Designing a minibinder against UPF0102 protein FJ311_13250

A tryptophan in a loop is the most distinctive residue of this site on the target, UPF0102 protein FJ311_13250 from Rhodospirillales. The site also includes a leucine-rich helix and the turn and strand that follow it.

Target sequence: MSGRAAELVALLLLTLKGYRVLARRFSIGAGTGAGEVDVIARRGHTLAFVEVKSRPDLNTAAESIRPDQRRRIARAADAFVAKRPGLRDCQVRFDAILVAPGRWPRHVPNAWRADE

Starting binder, 94 residues: RNEEGLEELFEFLESMKEFWKETYGDEGAELMDKLIEAVKEYFKNGDKEGVRKVFEELFEYMKEYNPFFDEELLEEFYEIFIELIEEFHKADEQ

Computed backbone of the complex, before any changes:
Amino acid sequence: MSGRAAELVALLLLTLKGYRVLARRFSIGAGTGAGEVDVIARRGHTLAFVEVKSRPDLNTAAESIRPDQRRRIARAADAFVAKRPGLRDCQVRFDAILVAPGRWPRHVPNAWRADE
Amino acid sequence: RNEEGLEELFEFLESMKEFWKETYGDEGAELMDKLIEAVKEYFKNGDKEGVRKVFEELFEYMKEYNPFFDEELLEEFYEIFIELIEEFHKADEQ
């Protein structure tokens, strides 16, 4: 499954779950890899920074997000909120959406914490 | 546990109804009911156009909350949705 197809599945799932999508493929540092996240979405007071994982099956897709990627996502989250004061009261959450061909996608809320 | 079935699909859609009610009110919940019925009719009769029409209504609510969404995304979301629900159908085309 292509990266675009996996992203579309994640966007559909989030919007079916009532999330408002605030950004797609958000990055900082002009593509230097300093910070990036696949999807940023909000529902009520929850602000979710979502990483989309695509694998041949959901069991392999359930593997942990690597520590260096977690740090990049955390930096992107800090930057996103810093420029948007209206989001400062939101509870920040780091999620994964696991996508595999022929299976309904799996949304894993709180897949990791910022201090991991 | 490794199998995806029609029960799982409809349980998912029923659970989305609560989220849509919280986000869009009673009208949102009613629209999810329409989607569920349209999917049932699609599996029974092959009425894909019925699913499309309800999905277009859903997309209008999505656009209200997601101003970046456009008609190209509607088409992509619809195609992905059809592909996903067809995987649960398990119908033999033989």
């Amino acid at each position: 499954m292509s990266g675009r197809a996996a992203e579309l599945v994640a966007l559909l799932l989030l919007t079916l779950k009532g999330y408002r999508v605030l950004a797609r493929r958000f990055s900082i540092g002009a593509g230097t890899g300093a910070g990036e996240v696949d999807v940023i979405a909000r529902r009520g007071h929850t602000l979710a920074f979502v990483e989309v994982k695509s694998r041949p099956d959901l069991n392999t897709a359930a593997e942990s997000i690597r520590p260096d990627q977690r740090r990049r996502i955390a930096r992107a989250a800090d930057a996103f909120v810093a420029k948007r004061p209206g989001l400062r009261d939101c509870q920040v959450r780091f999620d994964a959406i696991l996508v595999a061909p022929g299976r309904w996608p799996r949304h894993v809320p709180n897949a990791w914490r910022a201090d991991e | 546990r490794n199998e995806e079935g029609l029960e799982e699909l409809f349980e998912f859609l029923e659970s989305m109804k609560e989220f849509w009610k919280e986000t869009y009110g009673d009208e949102g919940a009613e629209l999810m009911d329409k989607l569920i019925e349209a999917v049932k009719e699609y599996f029974k009769n092959g009425d894909k156009e019925g699913v499309r029409k309800v999905f277009e209504e859903l997309f209008e609510y999505m656009k209200e909350y997601n101003p970046f969404f456009d008609e190209e995304l509607l088409e992509e979301f619809y195609e992905i949705f059809i592909e996903l629900i067809e995987e649960f159908h398990k119908a033999d085309e033989q």

All structures and binding outcomes here are computed predictions, not measurements. Initially, binder helix 1 lies against target L13, L16, K17 and W104. Helix 3 and the next loop reach target L12, T15, R20 and V21, while helix 4 covers target L8, V9, L11, L12 and W104. Each mutant carries substitutions in the incumbent, the best binder so far, and they are kept only if it ranks better.

Q: Binder L9 in helix 1 rests on target W104, and L73 in helix 4 grazes target L8. What follows from L to G at position 9 with L to V at position 73?

A: The mutant ranks worse. G9 hardly reaches the tryptophan, and V73 makes no stable contact. Lost nonpolar packing or glycine's weak helix preference could contribute.

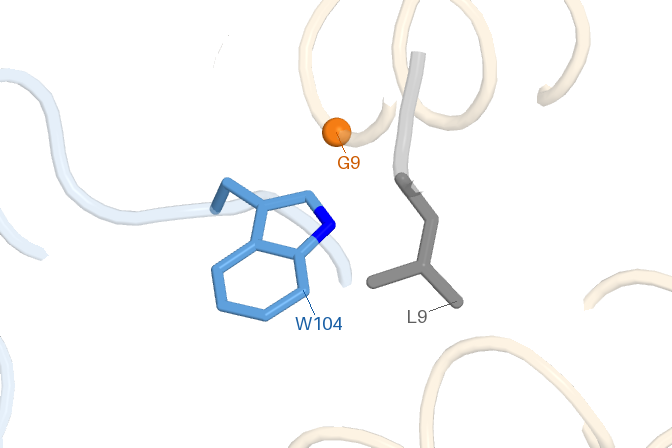
L to G at position 9 beside target W104, with the old side chain gray, the new one orange and the target's residues blue. Dashes in these pictures mark polar contacts in a single prediction; a bond that most other predictions lack is treated as absent in the text.

Q: Binder F12 in helix 1 meets target L13 and W104, while loop residue N66 hydrogen-bonds to the target V21 backbone. How do F to A at position 12 and N to D at position 66 fare?

A: They come out about level, so the incumbent stays. A12 keeps only the tryptophan contact, and D66 loses the bond. New contacts may compensate, including binder M16 reaching target L13 and W104.

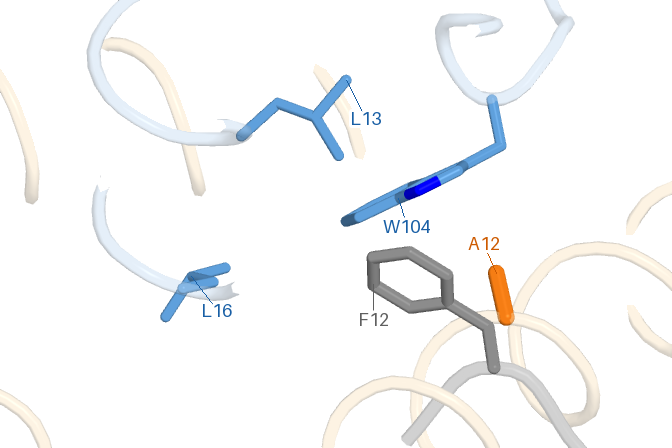
F to A at position 12, with target L13, L16 and W104.

Q: Binder F19 in helix 1 lies against target K17 and R43. What does F to N at position 19 do?

A: It comes out ahead in the prediction and becomes the incumbent. N19 only brushes those residues, while new contacts elsewhere include a salt bridge from binder E8 to target R103. A small polar group may suit this charged edge better than a phenyl ring.

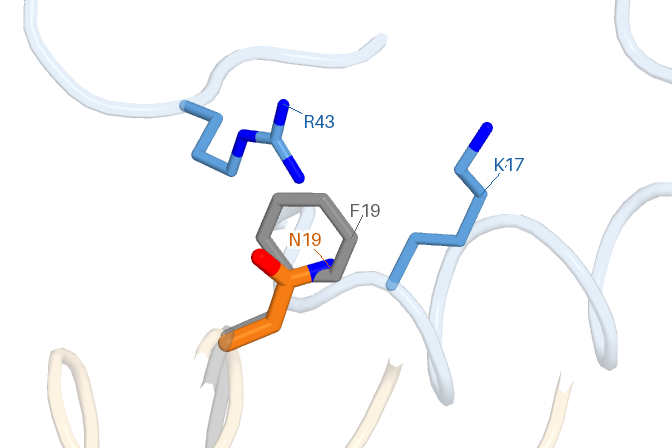
F to N at position 19, with target K17 and R43.

Q: Binder Y65 in helix 3 hydrogen-bonds to the target G18 backbone and leans on target Y19 and R20. What about Y to R at position 65?

A: This ranks far worse. R65 merely skims target R20, suggesting that the ring and its hydrogen bond steady this edge in the incumbent.

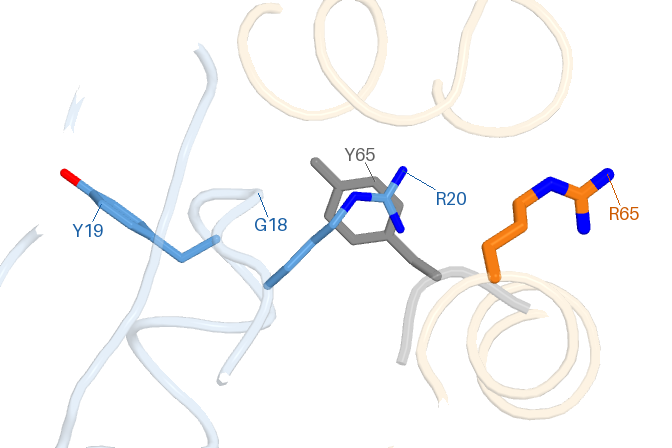
Y to R at position 65, with target G18, Y19 and R20.

Q: Binder E8 in helix 1 bonds to target R103 and the W104 backbone, F12 touches target L13, L16, K17 and W104, and F77 in helix 4 covers target L11, L12 and T15. What happens with E to K at position 8, F to W at position 12 and F to Y at position 77?

A: The mutant falls far behind in the prediction. K8 disengages, W12 retains target L13 and W104, and Y77 meets target L8 and L12. Reversing the charge beside an arginine is a plausible cause, though either altered ring could contribute.

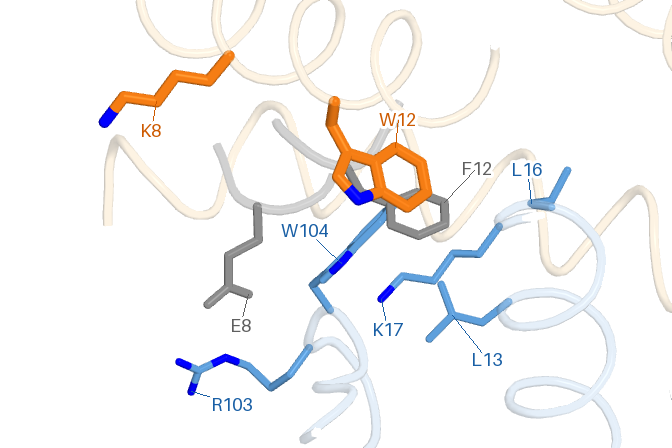
F to W at position 12 and E to K at position 8, with target L13, L16, K17, R103 and W104.

Q: Binder Y65 holds target G18 through R20. In helix 4, L73 skims target L8, L11 and R24, and F81 contacts target L12 and W104. How do Y to W at position 65, L to E at position 73 and F to H at position 81 rank?

A: They rank far worse. The binder cannot be placed reliably, so its contacts offer no explanation.

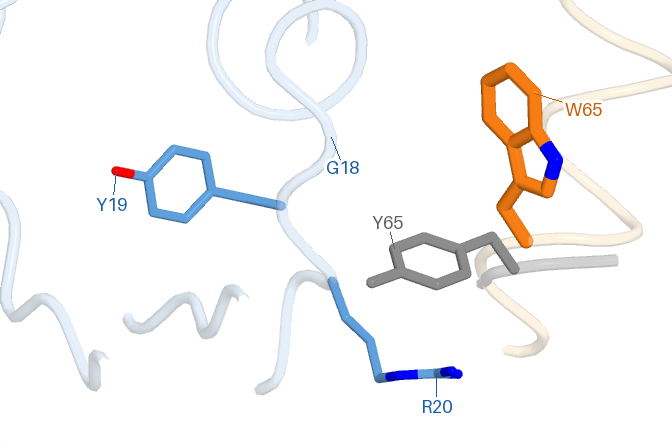
Y to W at position 65, overlaid on the incumbent's pose, with target G18, Y19 and R20.

Q: Binder M16 in helix 1 touches target L16 and K17, and F88 in helix 4 lies along target G102, R103 and W104. What comes of M to Q at position 16 with F to M at position 88?

A: The pair ranks better and is carried forward. Q16 keeps the lysine contact, and M88 covers the same loop. Glutamine may suit a charged neighbour, or flexible methionine may fit more easily; their effects are not separated.

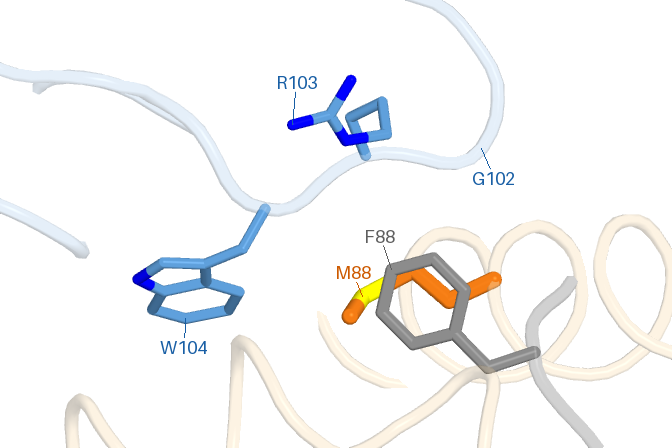
F to M at position 88, with target G102, R103 and W104.

Q: The binder Y65 backbone bonds to target R20, loop residue F69 touches target T15 and V21, and L84 in helix 4 meets target W104. What about Y to R at position 65, F to Y at position 69 and L to Q at position 84?

A: This mutant comes out ahead and becomes the incumbent. Those contacts persist, and hydrogen bonds form from R65 to the target G18 backbone, Y69 to target T15, and Q84 to the target R103 backbone. Adding bonds while preserving packing probably helps. Since R65 alone ranks far worse in an earlier incumbent, the other changes may accommodate or outweigh it.

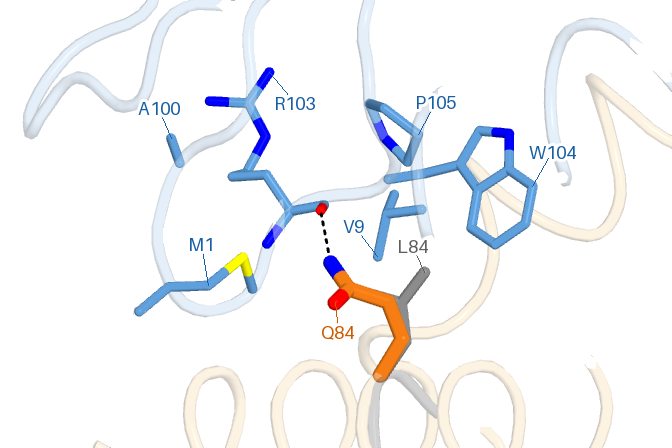
L to Q at position 84, with target V9, A100, R103 and W104.

Q: Binder A38 in helix 2 and F59 and E64 in helix 3 have no lasting target contacts. What follows from A to K at position 38, F to M at position 59 and E to K at position 64?

A: The result ranks far worse. M59 grazes target T15 and neither lysine engages, so contacts do not explain it. Disturbed binder folding or added positive charge near an arginine-rich site might.

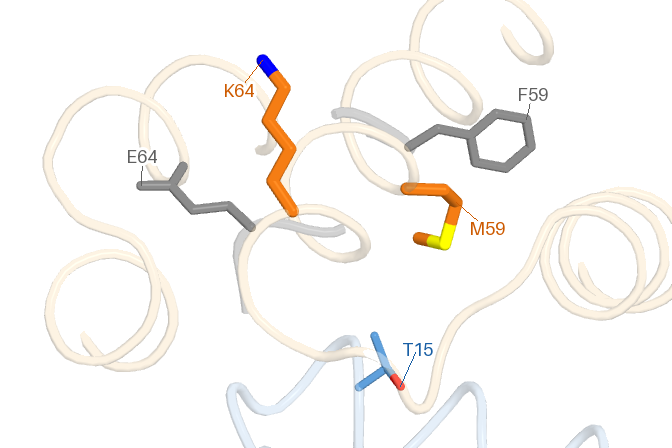
F to M at position 59 and E to K at position 64, with target T15.

Q: Binder loop residue G5 has no stable partner, and E87 in helix 4 brushes target G102. How do G to H at position 5 and E to A at position 87 fare?

A: The ranking is essentially unchanged, and neither is kept. H5 reaches target R103, while A87 still brushes the glycine. These peripheral contacts seem to matter little.

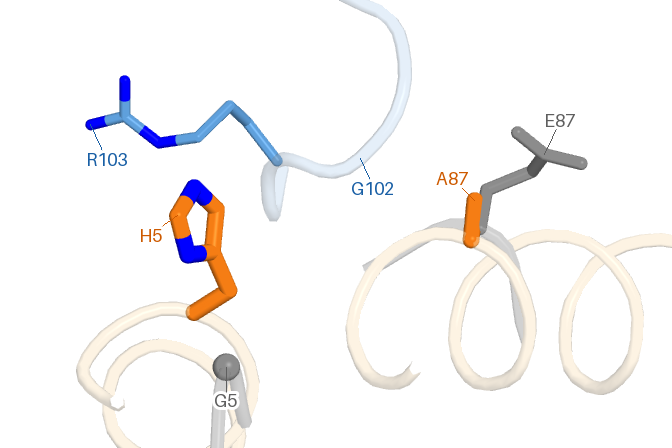
G to H at position 5 and E to A at position 87, with target G102 and R103.

Q: Binder L9 meets target W104, F55 in helix 3 meets target L12, and loop residue P67 skims target R20. What happens with L to F at position 9, F to W at position 55 and P to K at position 67?

A: The mutant comes out behind. Both larger residues keep their partners and K67 has none, but binder E8 and F81 lose interactions with target W104. Crowding may be responsible.

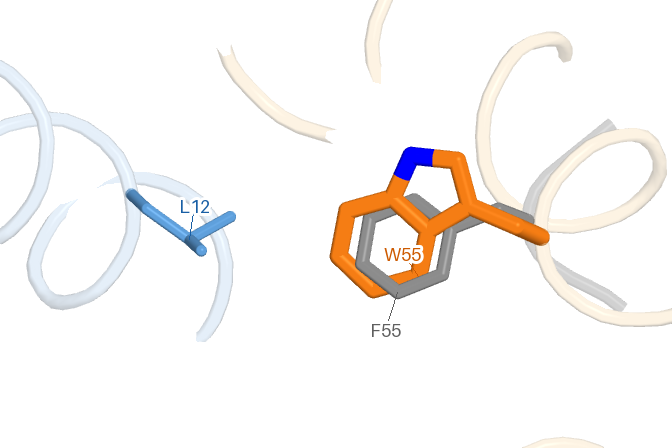
F to W at position 55, with target L12.

Q: In binder helix 4, I80 nestles among target A5, L8 and V9, and F81 spans target L12 and W104. What about I to K at position 80 with F to A at position 81?

A: They rank far worse, and the binder shifts. K80 retains target L8 and V9, A81 scarcely reaches target L12, and binder E8 loses its bonds. Adding charge and removing bulk probably mismatch this nonpolar surface.

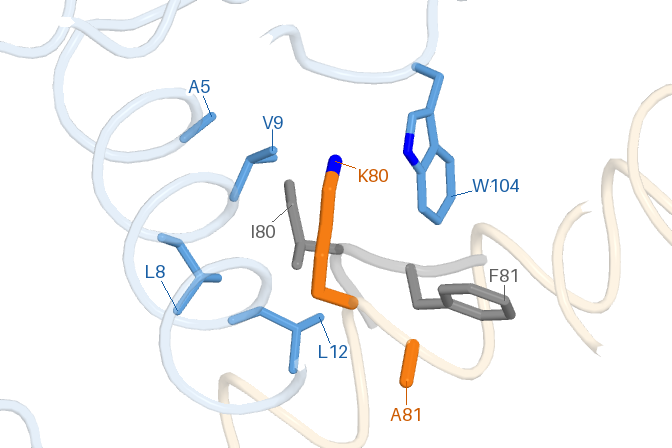
I to K at position 80 and F to A at position 81, with target A5, L8, V9, L12 and W104.

Q: Binder E8 bonds to target R103 and W104, L9 touches that tryptophan, and I80 contacts target A5, L8 and V9. How do E to D at position 8, L to M at position 9 and I to L at position 80 compare?

A: They come out behind in the prediction. D8 loses both bonds, M9 keeps the tryptophan, and L80 misses target A5. Reach and shape apparently matter even when chemistry is conserved.

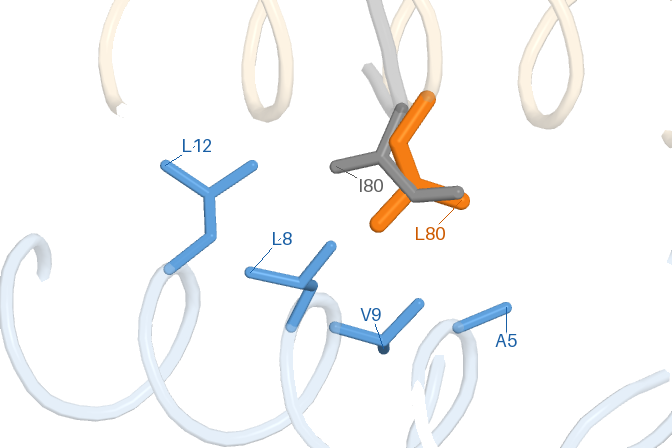
I to L at position 80, with target A5, L8, V9 and L12.

Q: Binder F77 covers target L11 and L12, I80 covers target A5, L8 and V9, and M88 lines the target's tryptophan loop. What comes of F to Y at position 77, I to V at position 80 and M to I at position 88?

A: The combination ranks far worse. Y77 adds a hydrogen bond to target T15 and I88 keeps the loop, but V80 misses target A5, and binder E8 and R65 each lose a bond to the target backbone. These losses may outweigh the gain.

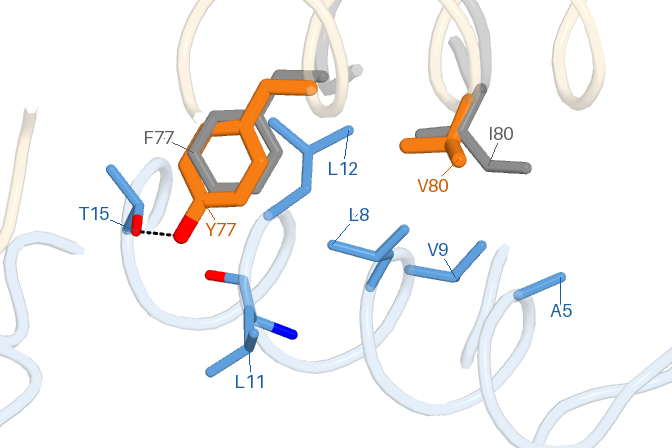
F to Y at position 77 and I to V at position 80, with target A5, L8, V9, L11, L12 and T15.

Q: Binder T23 in helix 1 makes no consistent target contact. What does T to K at position 23 do?

A: It ranks worse. K23 grazes target G18, and despite new contacts from helix 3, binder R65 and N66 lose their bonds to target G18 and Y19. Lysine may unsettle that network.

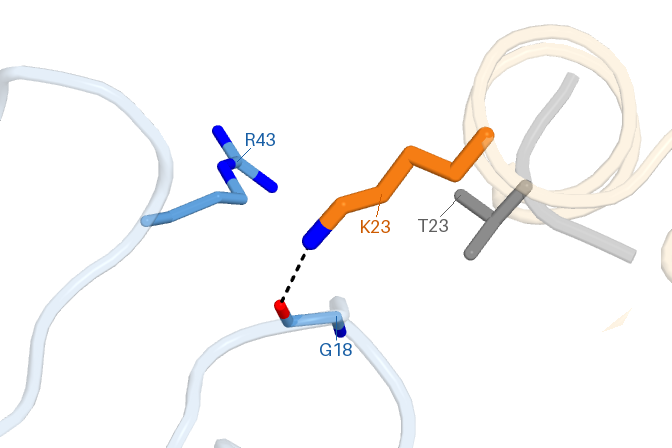
T to K at position 23, with target G18 and R43.

Q: Binder L9 rests against target W104. How does L to R at position 9 fare?

A: It comes out far behind. The R9 backbone bonds to the tryptophan, but the packing disappears, along with binder E8's hold on target R103 and W104. Leucine likely helps seat this end of the helix.

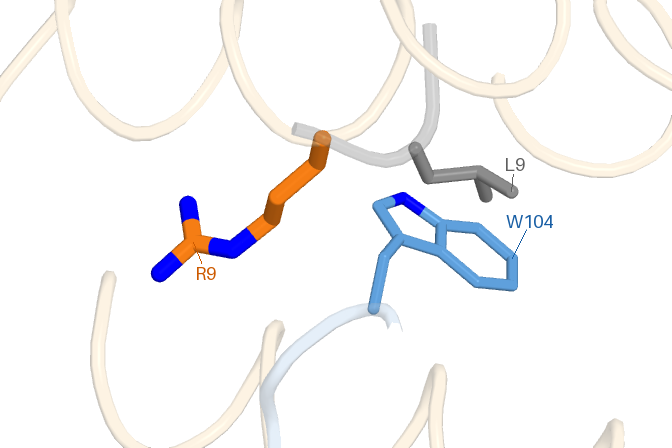
L to R at position 9, with target W104.

Q: Binder I80 sits against target A5, L8 and V9. What about I to Y at position 80?

A: The mutant ranks worse. Y80 keeps only target V9, suggesting that a long, flat ring fits less well than a compact, branched chain.

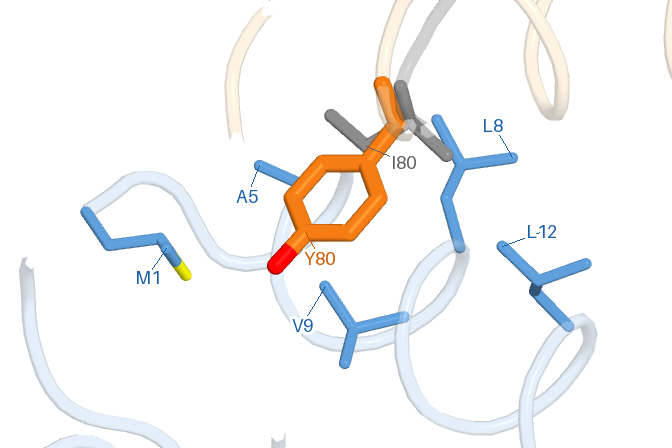
I to Y at position 80, with target M1, A5, L8, V9 and L12.

Q: Binder E76 in helix 4 forms a salt bridge with target R4 and touches target L8, while I80 meets target A5, L8 and V9. What follows from E to K at position 76 with I to V at position 80?

A: The pair comes out behind. K76 keeps the leucine contact but loses the salt bridge, and V80 misses target A5. Charge repulsion and looser packing could both contribute.

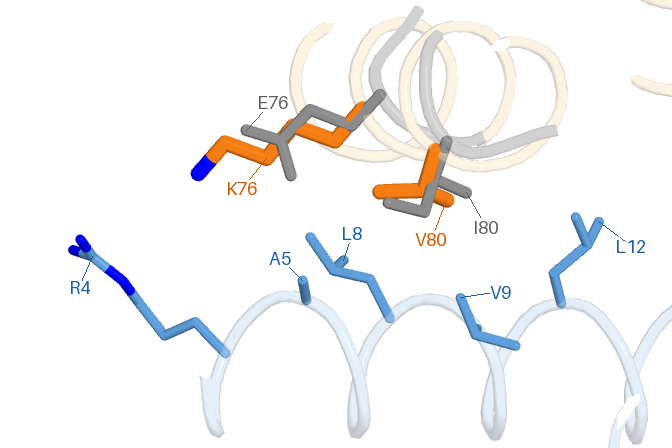
I to V at position 80 and E to K at position 76, with target R4, A5, L8, V9 and L12.

The best design carries N19, Q16, M88, R65, Y69 and Q84. It ranks far better than the start, and its interface is predicted with confidence.

Final sequence: RNEEGLEELFEFLESQKENWKETYGDEGAELMDKLIEAVKEYFKNGDKEGVRKVFEELFEYMKERNPFYDEELLEEFYEIFIEQIEEMHKADEQ

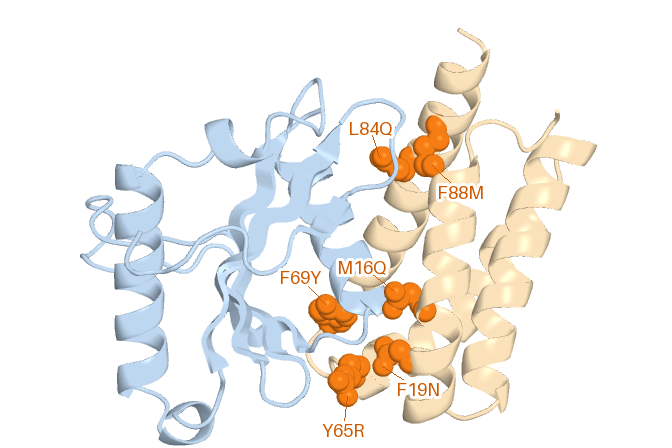
The final complex, with the target pale blue, the binder pale orange and substituted side chains as orange spheres.

The predictions favor a closely fitted nonpolar centre. Binder L9, F12, F81 and M88 surround target W104, while F55, F77 and I80 cover the target helix. Single substitutions support leucine over arginine at position 9 and isoleucine over tyrosine at position 80; evidence for the rest of this centre comes from contacts and combined changes.

Around it, they favor polar partners: binder E8 and E76 facing target R103 and R4, a small amide at position 19, and hydrogen bonds from R65, Y69 and Q84, adopted together. They disfavor introducing R65 alone, placing lysine at position 23, and combinations that reverse those glutamates' charge or replace binder I80 and F81 with charged or small residues.